# Comparing side chains in a minibinder against a rhodanese domain

The site on this rhodanese domain-containing protein from Pseudomonadota poses a problem of mixed chemistry. Its largely helical surface sets tryptophan, leucine and methionine beside glycine and alanines, with acidic and basic side chains close by. A binder has to fit this uneven surface while accommodating charges that would otherwise be surrounded by water.

Target sequence: MRPVTVPELRLWQGGALPHTLIDVRRAAARAADGTEIAGSRWEDPARWLDWKDEVAGDALVLLYCAHGQEISQGLAAALRAMGCDARHLLGGIAAWKAGEAPVADIETPSRQAAGGGD

Starting binder sequence: NDEDFPPEEQYKRRRIRMMLKQLKFNFEKFVPYIDRLIKKGKSVEELKKKIEEFIRISKKFIEEFLSEL

Structure prediction before any mutation:
């Protein structure tokens, strides 16, 4: 399966294609970065069996990690093996940032009423 | 060691190593996943279904990898 490129994802976020964007970086790598791709949610790659069914019905699932070389590619293949339309982002968030595409600060866990980022 | 082979074979050997790393990761996460289901009190029937599902996913993952190699 061909990976999704940064320009392709930019088009999707502009409204071209519905998708679910998932950050599968390990928690430590995500915290060290402090940012995520705008519109993404984090799912712990170590817990992939716990969340895989939450995305099984989605029309298109796009996974990313730091550089798009190991964990996101492998989990996308695992999700495809269960019948999910899953792909990974070529070059990960590093390529996304190199293309000056929008990121968001990672939301710090807090009380439910808090809406601020970092 | 890889350098002892032609470039196309070196590439395929690296792809096999990547697949083995992912398979190892999947199995390493599977054991604690099933343990969590046991601790939540899931029935033997539910546990069997999850184990059978994992076998099916793992088989298809390997088959698809081999078909592309």
């Amino acid at each position: 399966m061909r990976p999704v490129t940064v320009p392709e994802l930019r088009l999707w976020q502009g409204g071209a294609l519905p998708h679910t964007l998932i950050d599968v970086r390990r928690a430590a790598a995500r915290a060290a970065d402090g940012t995520e791709i705008a519109g993404s949610r984090w799912e712990d790659p170590a817990r992939w069996l716990d969340w895989k069914d939450e995305v099984a019905g989605d029309a298109l699932v796009l996974l990313y990690c730091a550089h798009g070389q190991e964990i996101s590619q492998g989990l996308a293949a695992a999700l495809r093996a269960m019948g999910c339309d899953a792909r990974h982002l070529l070059g990960g968030i590093a390529a996304w940032k190199a293309g000056e595409a929008p990121v968001a600060d990672i939301e710090t866990p807090s009380r439910q009423a808090a809406g601020g980022g970092d | 060691n890889d350098e002892d082979f032609p470039p196309e074979e070196q590439y395929k050997r690296r792809r096999i190593r990547m697949m083995l790393k992912q398979l190892k990761f999947n199995f390493e996460k599977f054991v604690p996943y099933i343990d969590r289901l046991i601790k939540k009190g899931k029935s033997v029937e539910e546990l069997k279904k999850k184990i059978e599902e994992f076998i099916r996913i793992s088989k298809k993952f390997i088959e698809e990898f081999l078909s592309e190699l």

The binder meets the site with two helices. All structures and binding effects described here are computed, not measured. Each variant is compared with the reference, meaning the best design so far, which at first is the starting binder.

## F61→D

With F61→D, the binder scores far below the reference. F61, on the binder's second helix, rests against target A77, whereas the aspartate variant cannot be placed reliably on the target. An alanine's methyl group offers nothing to a carboxylate, so the likely cost is taking water from a charge that has no partner. F61 stays.

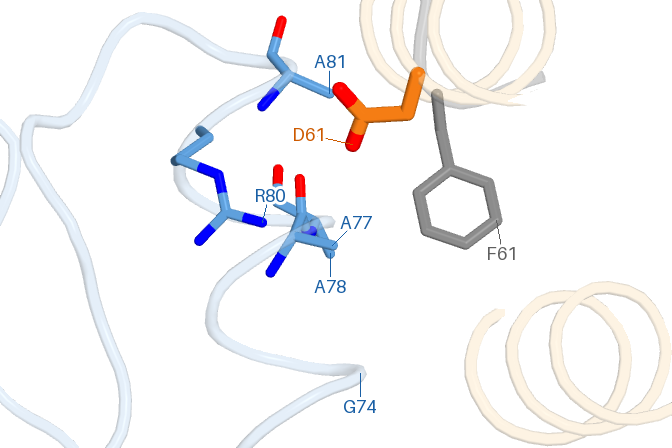
F61→D overlaid on the reference pose, with the old side chain in gray, the new one in orange, and target G74, A77, A78, R80 and A81 in blue. Dashes in these pictures mark polar contacts in a single prediction; the text counts only contacts that most of the models share.

## N26→R

N26→R is predicted to destabilize the complex severely. The asparagine, on the binder's first helix, lies against target W48. No dependable bound structure emerges with arginine, so the cause can only be inferred: a long, positively charged side chain may be hard to house on this mostly nonpolar patch. The reference keeps N26.

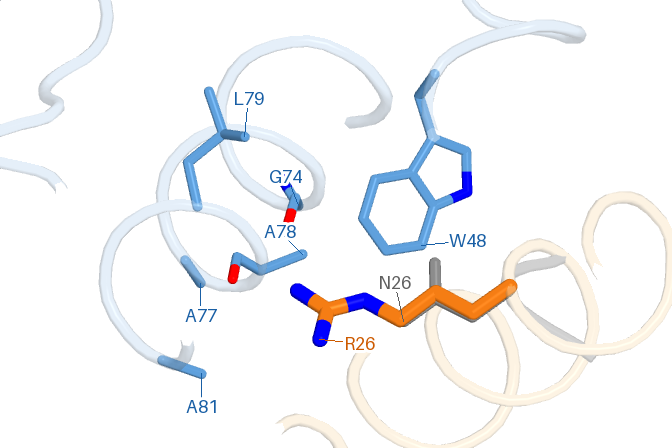
N26→R overlaid on the reference pose, near target W48, G74, A77 and A78.

## F25→I

The F25→I variant scores about level with the reference. On the first helix, F25 reaches target P45, W48 and I71, while the shorter isoleucine only grazes target E70. Losing that packing might be expected to matter, and the contacts do not explain why it makes so little difference. The change is not carried forward.

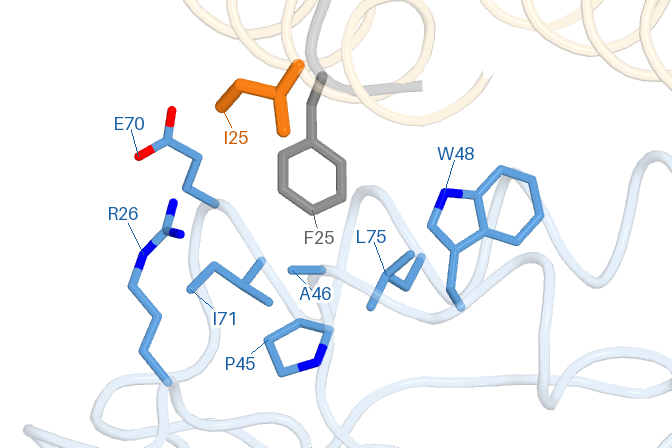
F25→I among target residues including P45, W48, E70 and I71.

## R36→Y

Making R36→Y gives what is expected to be a much weaker binder. R36, on the first helix, forms a salt bridge with target D50 and lies along target R47, despite sharing its charge. The tyrosine variant has no trustworthy placement. A neutral ring cannot form the salt bridge, which suggests that this attraction outweighs the nearby repulsion, although the ring's shape could also be at fault. R36 remains.

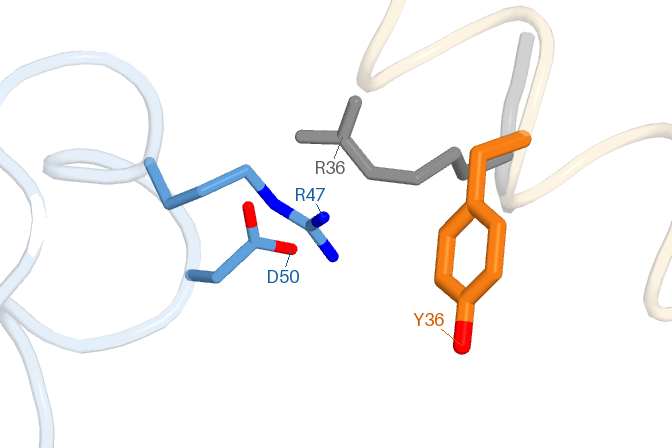
R36→Y overlaid on the reference pose, beside target R47 and D50.

## Y33→D

Y33→D scores far below the reference. The tyrosine, about a helical turn from binder R36, covers target L49 and D50, and with aspartate the binding geometry becomes uncertain. Aspartate is probably too small and polar to cover the leucine, and it would bring a negative charge up to an acidic neighbor. Y33 is retained.

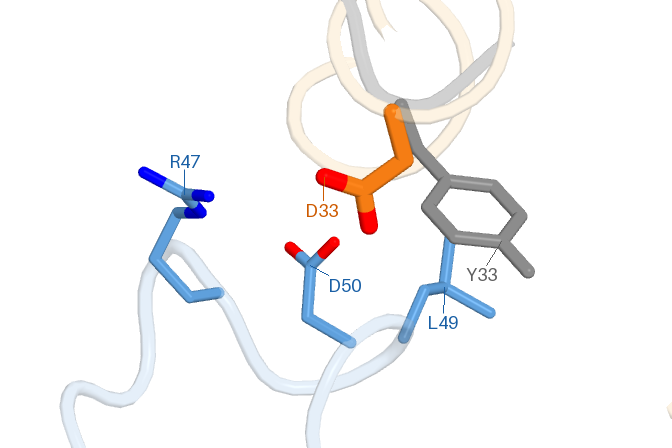
Y33→D overlaid on the reference pose, with target R47, L49 and D50.

## V44→E

V44→E is predicted to stabilize the complex. Position 44 is on the binder's second helix, and neither valine nor glutamate makes lasting contact with the target. Elsewhere, binder M18 now meets target E70, binder F54 meets target W48, and binder I57 meets target K52, while binder F25 loses touch with target I71.

No local contact explains the gain. Glutamate generally suits a water-exposed helix better than the β-branched valine, so it may act through the binder's own fold. This variant becomes the reference.

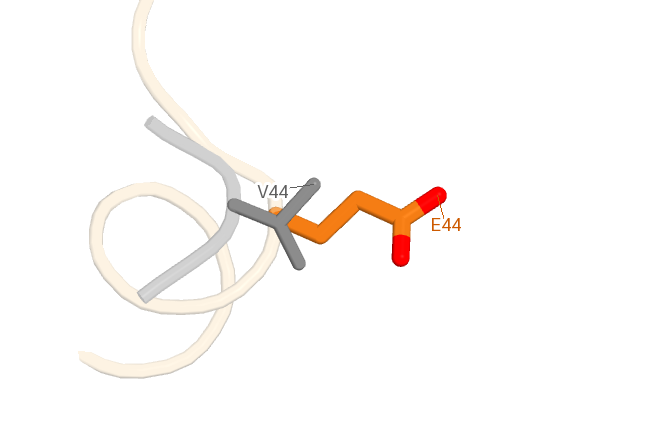
V44→E on the binder, with no target residue near enough to be drawn.

## Q22→A

The Q22→A variant is expected to be a stronger binder. In the reference, this first-helix glutamine hydrogen-bonds to target Q73 and lies over target G74. Alanine instead sits against target E70. Binder F25 also regains target I71, and binder I57 reaches target A78.

A hydrogen bond is not always worth the room its side chain takes. Alanine is small and favors helices, and it plausibly lets the surrounding residues settle more closely onto the target. Q22→A joins V44→E in the reference.

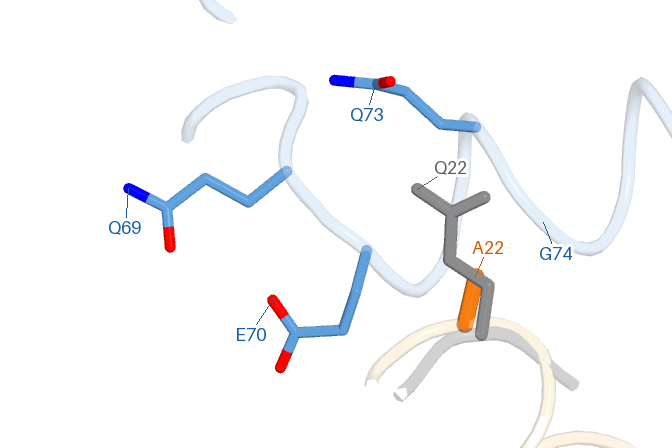
Q22→A facing target Q69, E70, Q73 and G74.

## N26→Y

N26→Y leaves the predicted stability about unchanged. In the current reference, N26 touches target W48, makes a backbone hydrogen bond with it, and also bonds to the backbone of target G74. Tyrosine gives up these bonds and lies against target W48 and A78. Binder F25 gains target L75, binder F61 takes over from binder I57 at target A78, and binder E68 loses its bond to target M1.

New packing may offset the lost polar contacts. Since a large ring is tolerated, arginine's earlier result probably reflects more than bulk, though it came in a different reference. N26 stays.

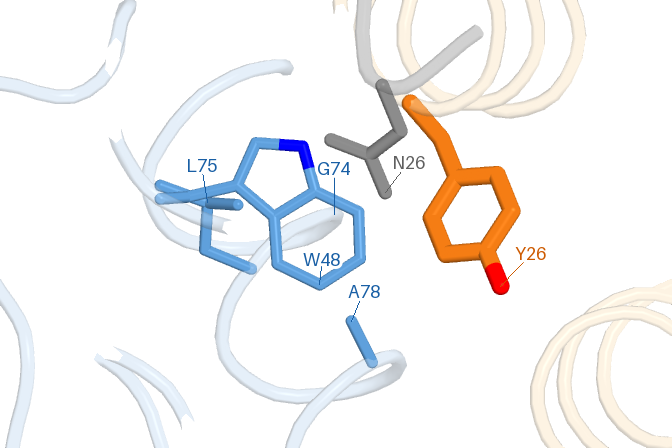
N26→Y with target W48, G74, L75 and A78.

## K29→M + Y33→I

Together, K29→M + Y33→I are predicted to destabilize the complex greatly. Both lie on the first helix. Methionine keeps the lysine's contacts with target A46 and W48 and adds target P45. Isoleucine still touches target L49 but trades target D50 for R47.

Some packing appears elsewhere, including binder F25 against target L75, but binder K21 and A22 leave target E70, and binder N26 loses its backbone hydrogen bond with target W48. Removing the tyrosine is a plausible cause, given Y33→D, yet the two changes cannot be separated here. Neither is kept.

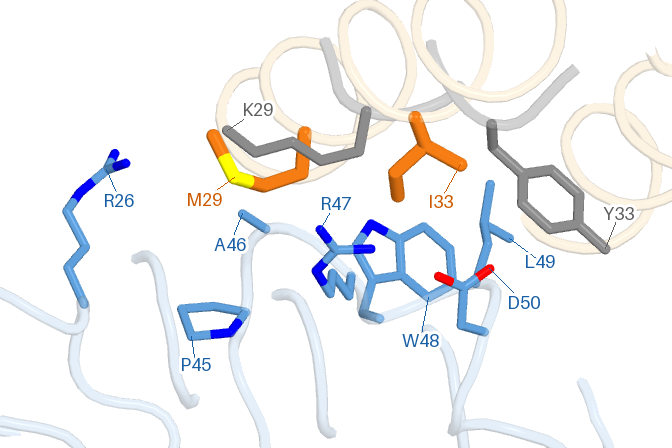
K29→M + Y33→I beside target R26 and the stretch from P45 to D50.

## E68→D

With E68→D, the binder scores about the same as the reference. Either acid at this second-helix position hydrogen-bonds to the backbone of target M1. Shortening the side chain by a methylene preserves that contact, which suggests some geometric slack. The reference retains E68.

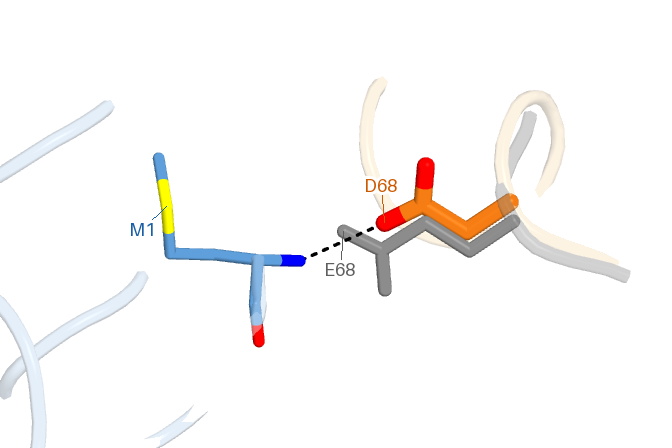
E68→D next to target M1.

## E64→R

E64→R is expected to bind about as well as the reference. The second-helix glutamate forms a salt bridge with target R80, and arginine puts a like charge there instead. Binder F61 gains target A78, while binder A22 loses target E70.

The contacts alone would suggest a penalty. Water may screen these charges, or the flexible side chains may avoid each other. A salt bridge in a model is therefore not necessarily an important one. E64 stays.

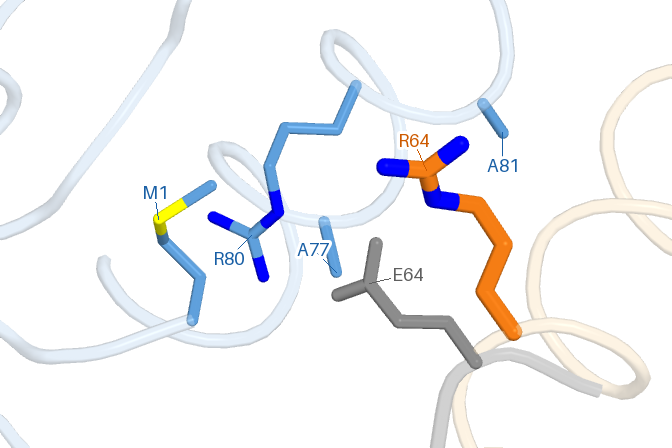
E64→R with target M1, A77, R80 and A81.

## Y33→R

The Y33→R variant is expected to be a much weaker binder. Arginine maintains contact with target L49 and forms a salt bridge with target D50, where tyrosine lay against both. That looks favorable, so the contacts do not account for the drop. One inference fits every replacement tried at binder position 33: a broad, rigid ring covers this surface in a way that aspartate, isoleucine and arginine cannot. The tyrosine remains.

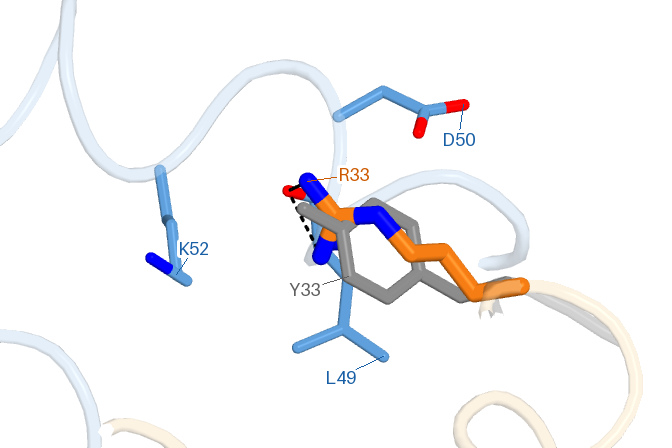
Y33→R near target L49, D50 and K52.

## N26→V

N26→V scores on a par with the reference. Valine preserves the packing and backbone hydrogen bond with target W48, replaces the bond to target G74 with simple packing, and reaches target A78. As with tyrosine, binder F25 gains target L75, and binder F61 replaces binder I57 at target A78. The position appears to accept neutral side chains of quite different shapes. N26 is kept.

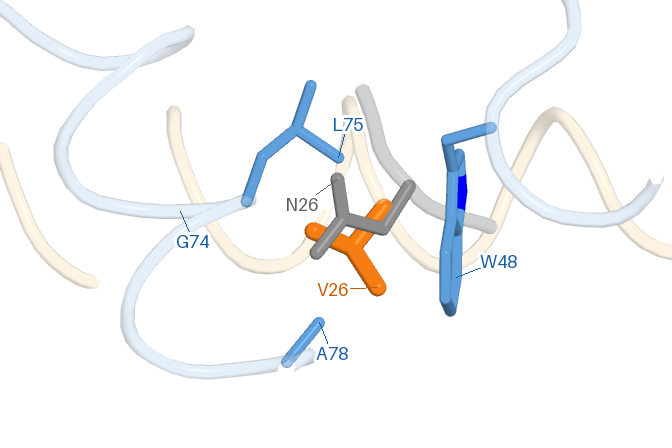
N26→V among target W48, G74, L75 and A78.

## A22→R

A large destabilization is predicted for A22→R. Where alanine touched target E70, arginine lies over target Q73 and G74 and hydrogen-bonds to Q73, much as the original glutamine did. Binder M18 also loses target Q69 and E70. Both long side chains rank below alanine despite their hydrogen bond, consistent with bulk propping this part of the helix away from the target. A22 stays.

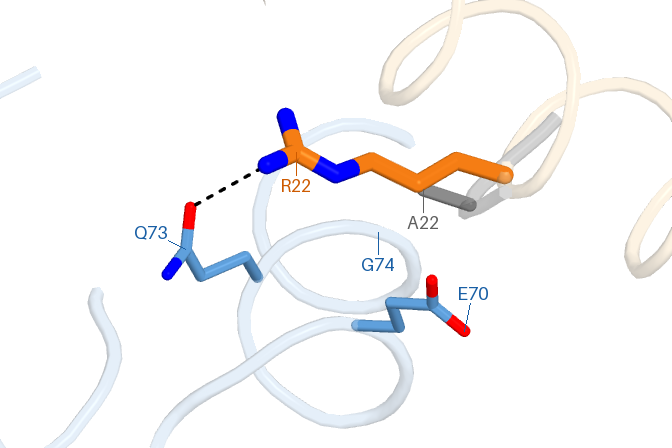
A22→R opposite target E70, Q73 and G74.

## F30→L + F61→V

The pair F30→L + F61→V scores above the reference. On the first helix, F30 rested on target L49, which leucine only brushes. On the second, F61 lay over target G74 and A77, whereas valine covers target A77 and A78. Binder F65 now reaches target A77 too.

Smaller hydrophobic side chains may let the helices seat more snugly, and valine avoids the charge that aspartate brought to position 61. Neither change is tested alone, so the credit belongs to the pair. Both enter the reference.

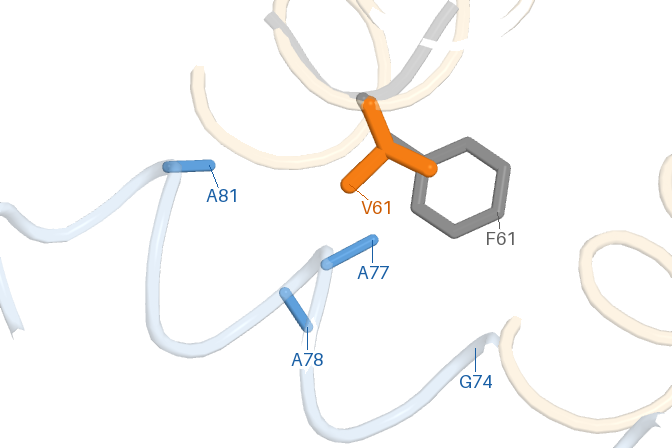
F61→V with target G74, A77, A78 and A81.

## A22→S

A22→S has little effect on predicted binding. Serine keeps alanine's contact with target E70 and adds a hydrogen bond to that residue's backbone. It is probably small enough to fit, while the new bond may only repay the water its hydroxyl gives up. The reference keeps alanine.

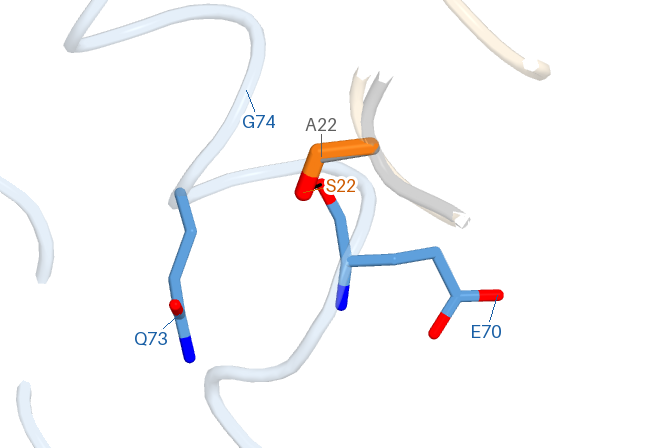
A22→S beside target E70, Q73 and G74.

## V44→E + Q22→A + F30→L + F61→V

The highest-ranked design carries these four changes. It scores far above the starting binder, and its interface is modelled with confidence.

Final binder sequence: NDEDFPPEEQYKRRRIRMMLKALKFNFEKLVPYIDRLIKKGKSEEELKKKIEEFIRISKKVIEEFLSEL

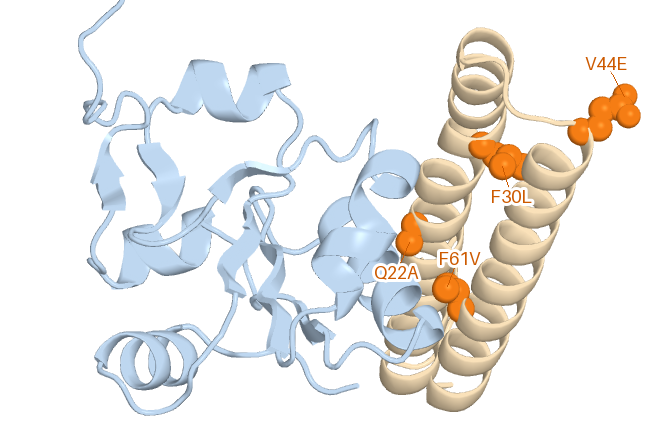
The whole final complex, with the target in pale blue, the binder in pale orange, and the side chains from V44→E + Q22→A + F30→L + F61→V as orange spheres.

## What this target asks of a binder

On the binder's first helix, the predictions favor tyrosine at 33 over target L49 and D50, arginine at 36 paired with target D50, and a small residue, alanine or serine, at 22 against target E70. Binder position 26, beside target W48, accepts neutral asparagine, valine or tyrosine.

On the second helix, the favored design presents a hydrophobic face: binder F54 meets target W48 and L49, while binder I57, V61 and F65 cover the patch around target A77 and A78. Valine at 61 is favored together with leucine at 30, and glutamate at 44 is favored without steady target contact. Binder positions 25, 64 and 68 each tolerate the one replacement tried.

The predictions argue against long side chains at binder position 22, arginine at 26, aspartate at 61, and giving up Y33 or R36. Overall they favor close fit and uncharged side chains over the target's nonpolar patches, and an added hydrogen bond or salt bridge is not enough by itself to improve predicted binding.